# Nanobody substitutions at a strand and helix surface of ErpA

The site examined on ErpA, a putative bacterial iron-sulfur cluster insertion protein, posed a mixed chemical problem. Aromatic side chains lay beside polar strand backbone, an acidic stretch of helix and a cysteine-bearing loop, all to be met by the loops of one nanobody. All structures and binding outcomes here were predicted by computation, and none was measured in an assay.

Target sequence: MNAPADEILAPVLLTDSATDKIRSILEEENNLDLKLRVFVSGGGCSGFQYGFTFEETAAADDTIVEKNGVELVIDPMSFQYLVGAEIDYKEDLEGAQFVIRNPNATTTCGCGSSFSL

Starting nanobody: QLQLVESGGGLVQAGGSLRLSCTASGFTIQMGWFRQGPGKEREFVASINTMLGTTYYADSVKGRFTISRDNAKNTLYLQMNSLKSEDTAVYYCAASKSNVGPSEDEWDYWGKGTRVTVSS

A model of the two together, with the target as the first chain:
């Protein structure tokens, strides 16, 4: 595989579309220091669910993915479930939303926000 | 400060429909509706994750109520069909800048509420 070095080293991939949308959110909040945390928790229709939150600081043991001025932070436990995943931003019949494509999931709920291993 | 402005409440006959709206003044990760009926504690109705589009409903409203959001307008909707007298309540828009569940204690921002009265 002949990917750019930054993409090979990125444990979770942000698409250009997702990165652009996150940056626009930070600009609307007038707080470019915010970082986006992505995490996995128990629950949802398939046993695990994804979540997002914005935070001003990362913990020392977080994995940090930076792309075009956007910082994505992932705690060590969630990272185990998210390694190799892609975070994208797509439009659908209900409007635009983020989509997580997770190679670690064996099933994904029809809503797209829950998965099983 | 994030502000939430509800509208759409009113008087409606049983079996009727009503649509509530809530406009947020800024970014949210979760938005939802709670309601408080006469003499009751405030209870969860429905919510939507603004990032992922996932919807959640209380059992008492599943199949009758539909939550949706217009991302371009930061506006949350609750379409309420097949209304019953027990749906009479003050409906509150709520929001959070993180993922939250149905417990009202998890929600950070609240509107002032809009009254829905369902007459028999």
């Amino acid at each position: 595989m002949n990917a750019p070095a930054d993409e090979i080293l990125a444990p979770v991939l942000l698409t250009d579309s997702a990165t652009d949308k996150i940056r626009s959110i930070l600009e609307e909040e007038n707080n470019l220091d915010l970082k986006l945390r992505v995490f996995v928790s128990g629950g949802g229709c398939s046993g695990f669910q994804y979540g997002f939150t914005f935070e001003e600081t990362a913990a020392a043991d977080d994995t940090i993915v930076e792309k075009n001025g956007v910082e994505l932070v992932i705690d060590p436990m969630s990272f185990q479930y998210l390694v190799g995943a892609e975070i994208d931003y797509k439009e659908d019949l209900e409007g635009a939303q983020f989509v997580i494509r997770n190679p670690n999931a064996t099933t994904t709920c029809g809503c797209g926000s829950s998965f099983s291993l | 400060q994030l502000q939430l402005v509800e509208s759409g409440g009113g008087l409606v006959q049983a079996g009727g429909s009503l649509r509530l709206s809530c406009t947020a003044s800024g970014f949210t990760i979760q938005m939802g509706w709670f309601r408080q009926g006469p003499g009751k504690e405030r209870e969860f109705v429905a919510s939507i994750n603004t990032m992922l589009g996932t919807t959640y409903y209380a059992d008492s409203v599943k199949g009758r109520f539909t939550i949706s959001r217009d991302n371009a307008k930061n506006t949350l909707y609750l379409q309420m069909n097949s209304l019953k007298s027990e749906d009479t309540a003050v409906y509150y828009c709520a929001a959070s800048k993180s993922n939250v569940g149905p417990s009202e204690d998890e929600w950070d921002y609240w509107g002032k509420g809009t009254r829905v009265t369902v007459s028999s």

Numbering is sequential along each chain and follows no antibody scheme. In the starting model, binder F27 and I29 in the first binding loop (CDR1) lay against the target's helix and strand. Binder M51 and L52 in CDR2 met target F52 and F98, while K97 and N99 in CDR3 made polar contacts. Each variant was made from, and compared with, the best design so far, called the template.

## CDR1 and the neighbouring loops

For F27R/L52V/G53A/S98A, the predicted change in binding was a large decrease. Binder F27 had rested against target I25, E29 and F54, and binder L52 against target Y50, F52, F98 and S113, whereas binder G53 and S98 only grazed the surface. The variant could not be placed reliably. Lost hydrophobic packing was a plausible cause, but no single substitution could be blamed.

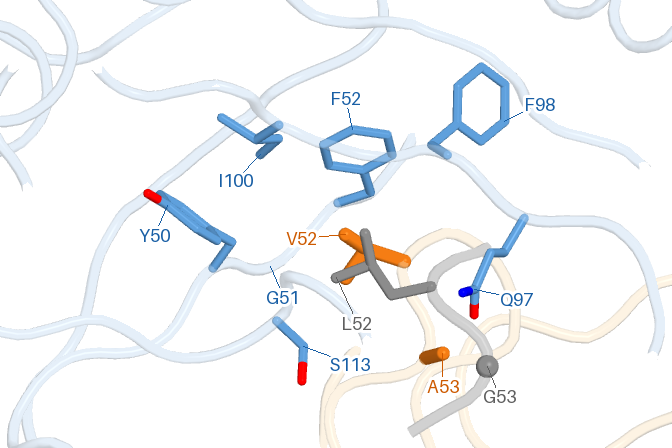
Binder L52V and G53A are shown with old side chains in gray, new ones in orange, and target residues including Y50, F52, Q97 and F98 in blue. Throughout, dashed lines are the polar contacts of just the one model drawn; the discussion ignores those that don't recur across predictions.

The T28G variant's affinity was estimated to be higher than the template's. Neither threonine nor glycine at this CDR1 position kept a contact with the target, so contacts did not explain the gain. Glycine may have eased the backbone geometry between binder F27 and I29. The variant became the template.

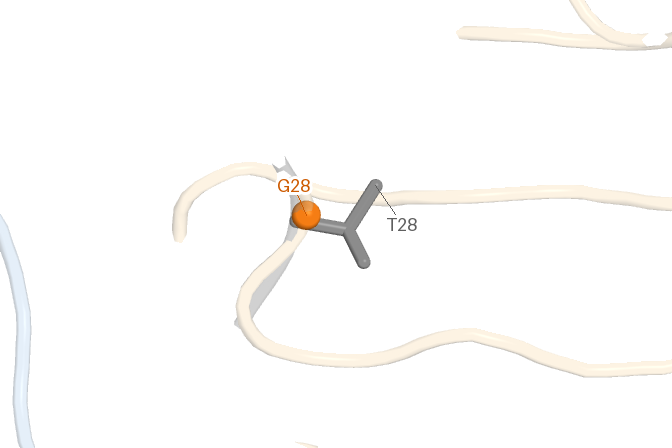
Binder T28G is shown, with no target residue near enough to be drawn.

As a result of I29Y, predicted affinity fell sharply. The CDR1 isoleucine had lain across target strand residues F52, T53 and F54, and no dependable binding geometry emerged with tyrosine. Its longer, rigid side chain probably did not fit the same space.

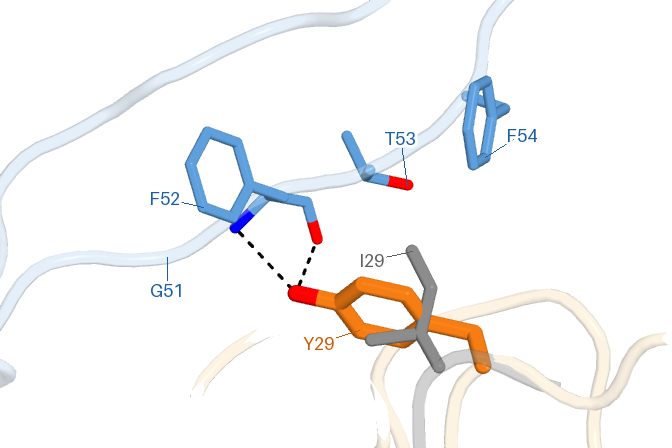
Binder I29Y is shown with target G51, F52, T53 and F54.

## The target strands and the loops facing them

Set against the template, the K97F variant ranked lower for predicted binding. The CDR3 lysine had formed a salt bridge with target E29. Binder F97 instead made backbone hydrogen bonds to target T53 and F54, and binder N99 gained a backbone bond with target F52. These additions apparently did not repay the loss of the charge pair.

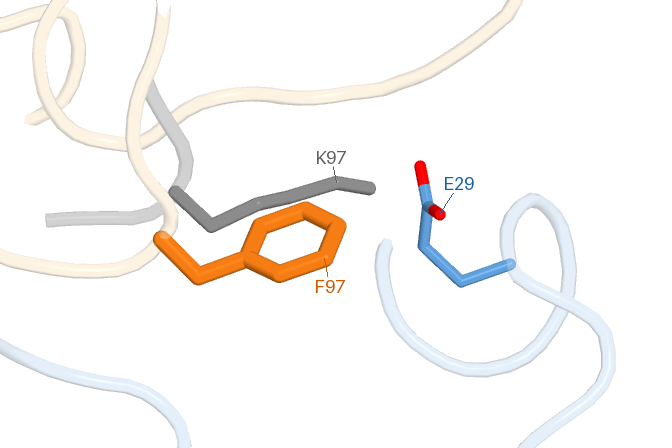
Binder K97F is shown with target E29.

L52P appeared to leave modelled affinity much lower. The CDR2 leucine had packed against target Y50, F52, F98 and S113, but the variant's placement was uncertain. Proline has less reach and restricts the backbone, either of which could have disrupted this packing.

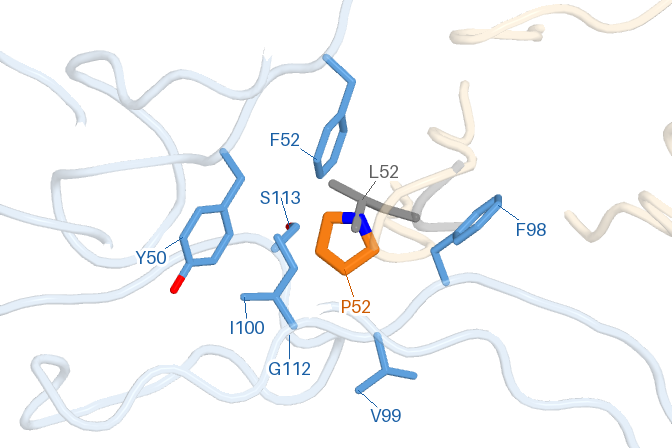
Binder L52P is shown with target residues including Y50, F52, F98 and S113.

The N99Y substitution greatly reduced predicted affinity. The CDR3 asparagine had sat against target G51 and hydrogen-bonded to the backbone of target F52. Tyrosine gave no trustworthy complex, perhaps because its ring was too large to lie so near the strand.

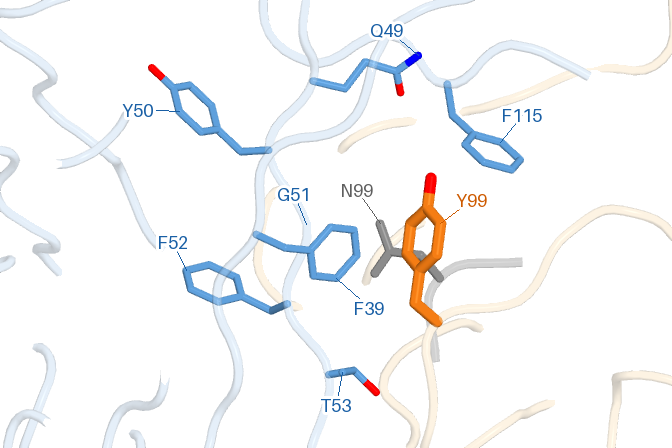
Binder N99Y is shown with target residues including F39, Y50, G51 and F52.

For G26H/F27Y/M51Y/L52Y, the computed change in binding was a steep decrease. Binder G26 had only brushed target E28 and E29, but binder F27 and L52 had packed against the helix and strand aromatics. Binder M51 had contacted target L36, F52 and F98 and shared a backbone hydrogen bond with the last. Added bulk may have crowded the interface, although without a reliable bound structure the cause remained open.

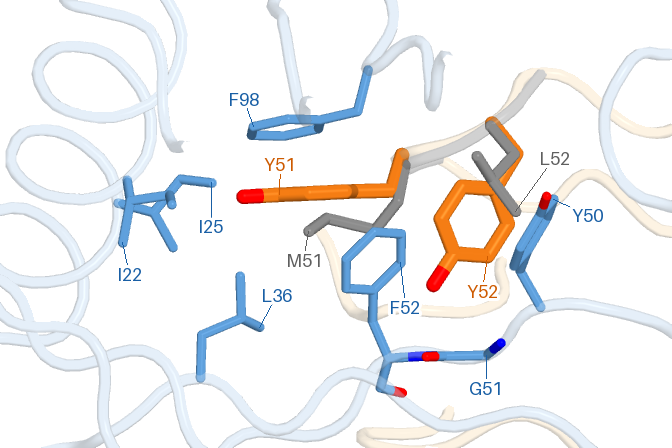
Binder L52Y and M51Y are laid onto the template's pose, with target residues including L36, Y50, F52 and F98.

The S98A variant's affinity was estimated to be close to the template's. The CDR3 serine had hydrogen-bonded to target T53, whereas alanine made no persistent contact. That bond therefore seemed to contribute little, as is common where water can replace a polar partner. Serine was retained.

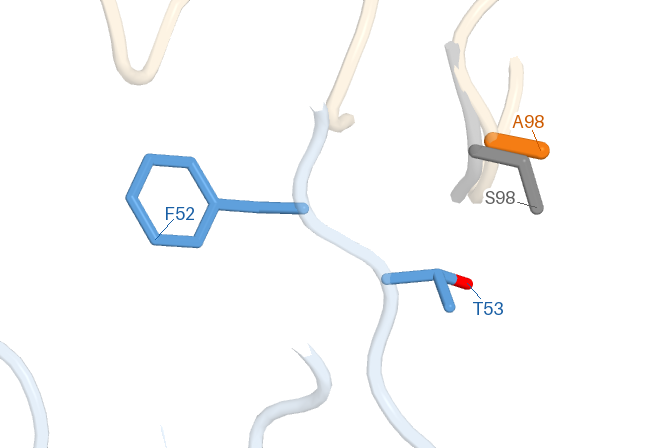
Binder S98A is shown with target F52 and T53.

With G26Y/M51V/K97H/N99S, predicted affinity dropped markedly. The substitutions added bulk beside target E28 and E29, shortened the side chain reaching target L36, replaced the lysine paired with target E29 and altered the residue bonded to target F52. No binding mode could be assigned with confidence, and the individual effects could not be separated.

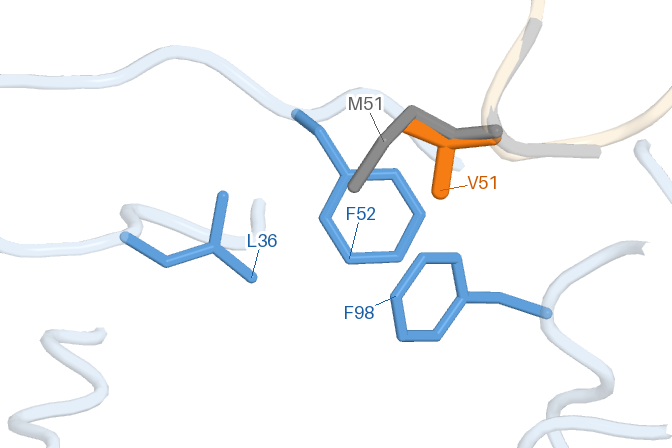
Binder M51V is laid onto the template's pose, with target L36, F52 and F98.

Compared with the template, the N99T variant ranked higher for predicted binding. Threonine kept the contact with target G51 and the hydrogen bond to the backbone of target F52, and added a bond between its own backbone and that of F52. Binder L52 also gained packing against target I100, as did binder S98 against target T53. Threonine favors extended backbone conformations, which may have helped CDR3 pair with the strand. N99T was carried forward alongside T28G.

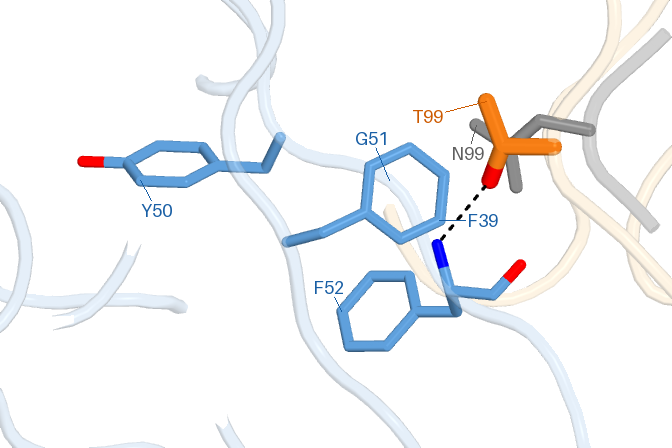
Binder N99T is shown with target F39, Y50, G51 and F52.

## The acidic helix and the aromatic patch

F27E seemed to leave predicted affinity far lower. The CDR1 phenylalanine had packed against target I25, E29 and F54, with a backbone hydrogen bond to E29. Glutamate lost these contacts and put a negative charge near target E28, so repulsion probably compounded the loss of the ring.

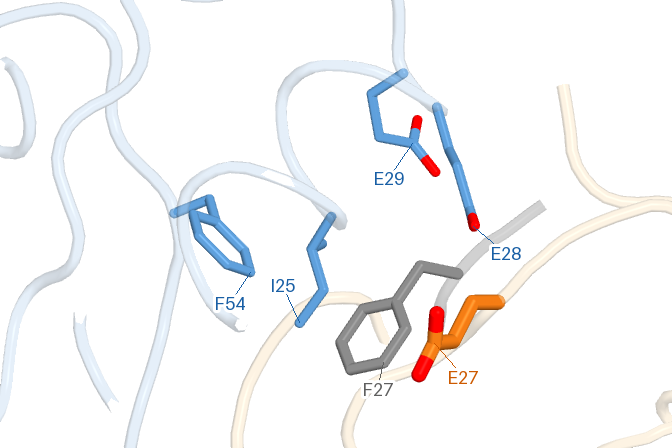
Binder F27E is shown with target I25, E28, E29 and F54.

The L52D substitution strongly reduced computed affinity. Leucine had contacted target F52, F98, I100 and S113, of which aspartate kept only S113. A short carboxylate is costly to remove from water and was probably a poor match for this nonpolar patch.

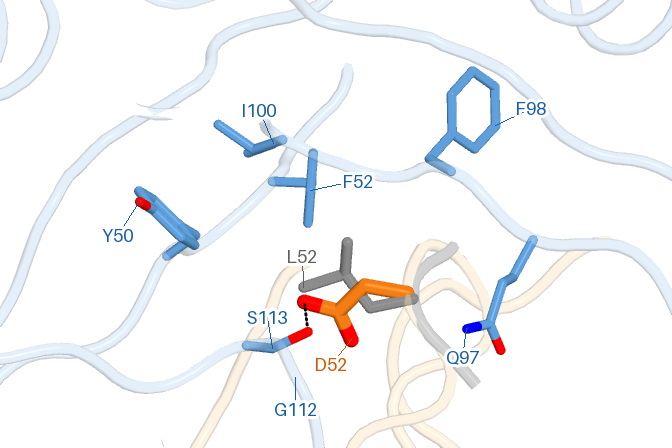
Binder L52D is shown with target residues including F52, F98, I100 and S113.

For M51H/G53L/K97H/T99V, the expected change in binding was a large decrease. Histidines replaced the methionine lying against target L36, F52 and F98 and the lysine paired with target E29. Leucine added bulk near target Q97, and valine removed a hydroxyl beside the backbone of target F52. The modelled complex was too uncertain to show which change mattered.

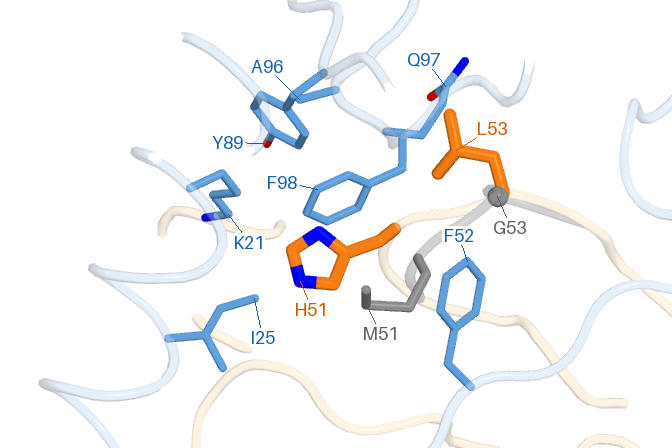
Binder M51H and G53L are laid onto the template's pose, with target residues including F52, Y89, Q97 and F98.

## The cysteine-bearing loop

The T54S variant's affinity was estimated to be about that of the template. The CDR2 threonine had touched target C111 and S113 and hydrogen-bonded to S113, while serine kept only the C111 contact. The interaction with target S113 thus appeared dispensable at this position, and the template was unchanged.

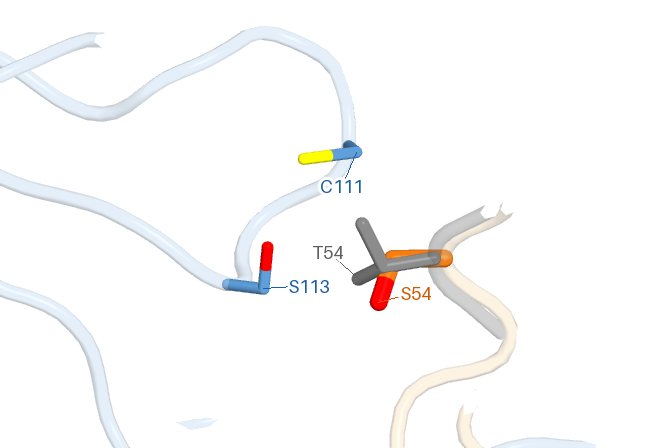
Binder T54S is shown with target C111 and S113.

After T54N, predicted affinity held. Asparagine reproduced threonine's packing against target C111 and S113 and its hydrogen bond to S113, consistent with a position that accepted several small polar side chains. The substitution was not carried forward.

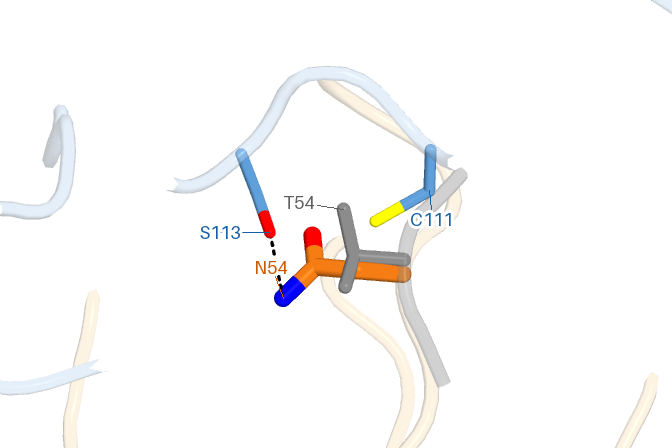
Binder T54N is shown with target C111 and S113.

Against the template, the N49D/T54S/D105S/W107Y variant ranked higher for predicted binding. Binder position 49 in CDR2 and positions 105 and 107 in CDR3 had no lasting target contact before or after. Binder S54 touched target C111, kept the hydrogen bond to target S113 and added one to the C111 backbone, while binder S98 lost its packing against target T53. T54S alone had been neutral, so the gain presumably involved the other substitutions, possibly through loop shape, but none could be credited individually. All four entered the template.

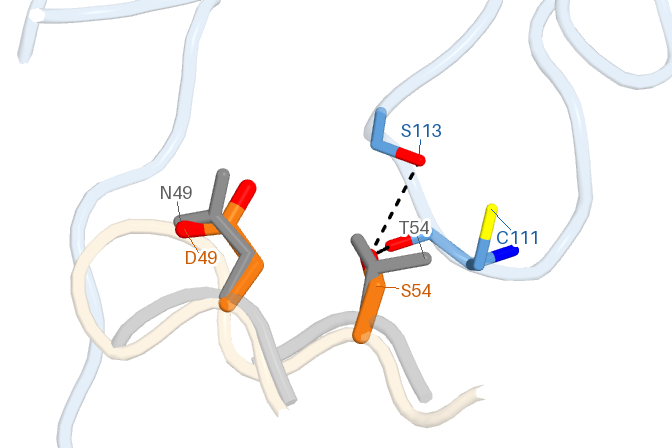
Binder T54S and N49D are shown with target C111 and S113.

## Packing positions in CDR1 and CDR2

F27Y appeared to leave modelled affinity where it was. Tyrosine preserved the packing against target I25 and E29 and the backbone hydrogen bond to E29, though not the contact with target F54. Either ring seemed able to cover the helix surface. Phenylalanine stayed in the template.

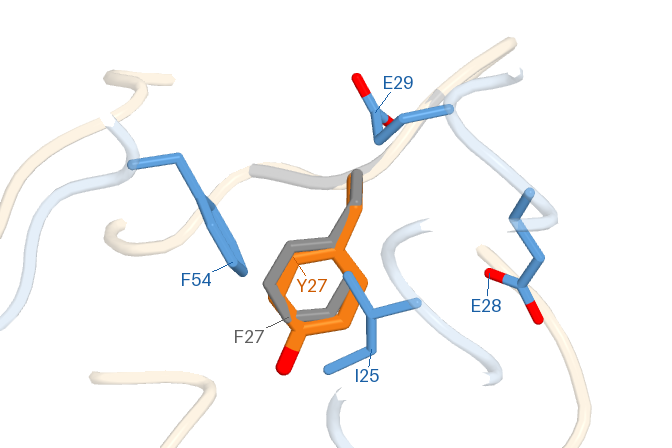
Binder F27Y is shown with target I25, E28, E29 and F54.

The M51I substitution sharply reduced predicted affinity. Isoleucine still packed against target F52 and F98 and kept the backbone bond with F98, but no longer reached target L36. Hydrophobicity alone thus seemed insufficient, with methionine's long, flexible side chain filling space that a shorter, branched one could not.

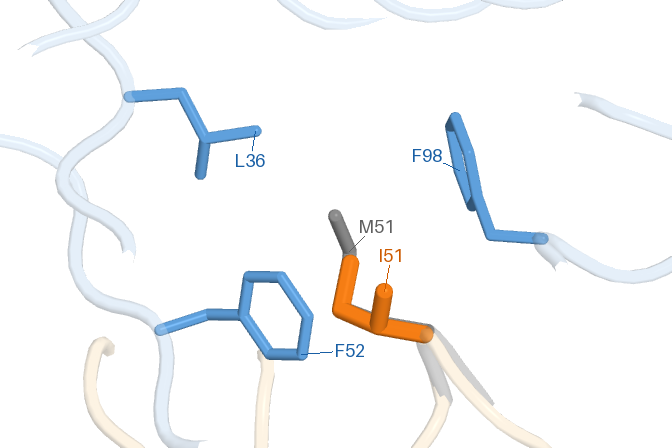
Binder M51I is shown with target L36, F52 and F98.

For L52Y, the predicted change in binding was a large decrease. Tyrosine retained leucine's contacts with target Y50, F52, I100 and S113 but exchanged target F98 for G112. Binder F27 also lost its packing against target E29, and binder S54 its bond to the target C111 backbone. The larger ring may have shifted the nanobody on the site.

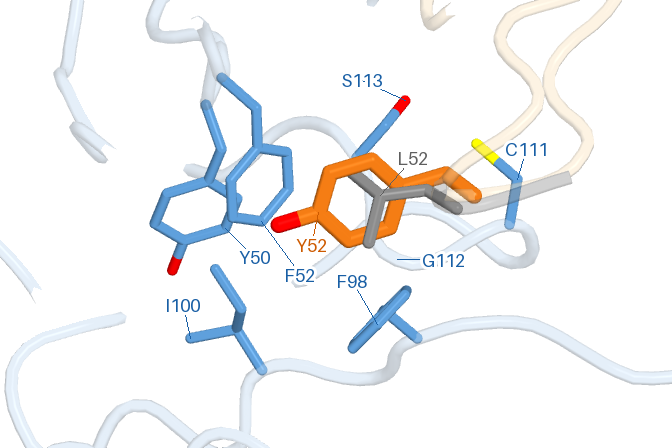
Binder L52Y is shown with target residues including Y50, F52, F98, I100 and G112.

## The whole interface

The best design overall carried T28G/N49D/T54S/N99T/D105S/W107Y. It ranked far above the starting nanobody for predicted binding, and its interface was modelled with confidence.

Final nanobody: QLQLVESGGGLVQAGGSLRLSCTASGFGIQMGWFRQGPGKEREFVASIDTMLGSTYYADSVKGRFTISRDNAKNTLYLQMNSLKSEDTAVYYCAASKSTVGPSESEYDYWGKGTRVTVSS

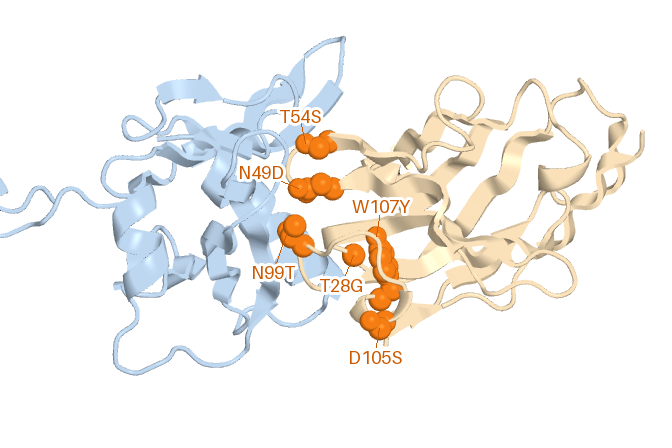
The final complex is shown with the target in pale blue, the binder in pale orange and side chains that differ from the start as orange spheres.

The predictions favored a closely fitted hydrophobic centre, with a long, flexible methionine at binder position 51 reaching target L36 and a leucine at binder position 52 among target Y50, F52, F98 and I100. In CDR1 they favored phenylalanine or tyrosine at position 27 against the helix and isoleucine at 29 against the strand, with glycine between them.

Around that centre, the models preferred lysine at binder position 97, paired with target E29, and threonine at binder position 99, bonded to the backbone of target F52. Binder position 54 accepted threonine, serine or asparagine, and position 98 serine or alanine. N49D, D105S and W107Y were supported only as a group with T54S. The binder changes to avoid, on these predictions, were negative charge at 27 or 52, tyrosine at 29, 52 or 99, proline at 52, a shorter branched side chain at 51, and loss of the positive charge at 97.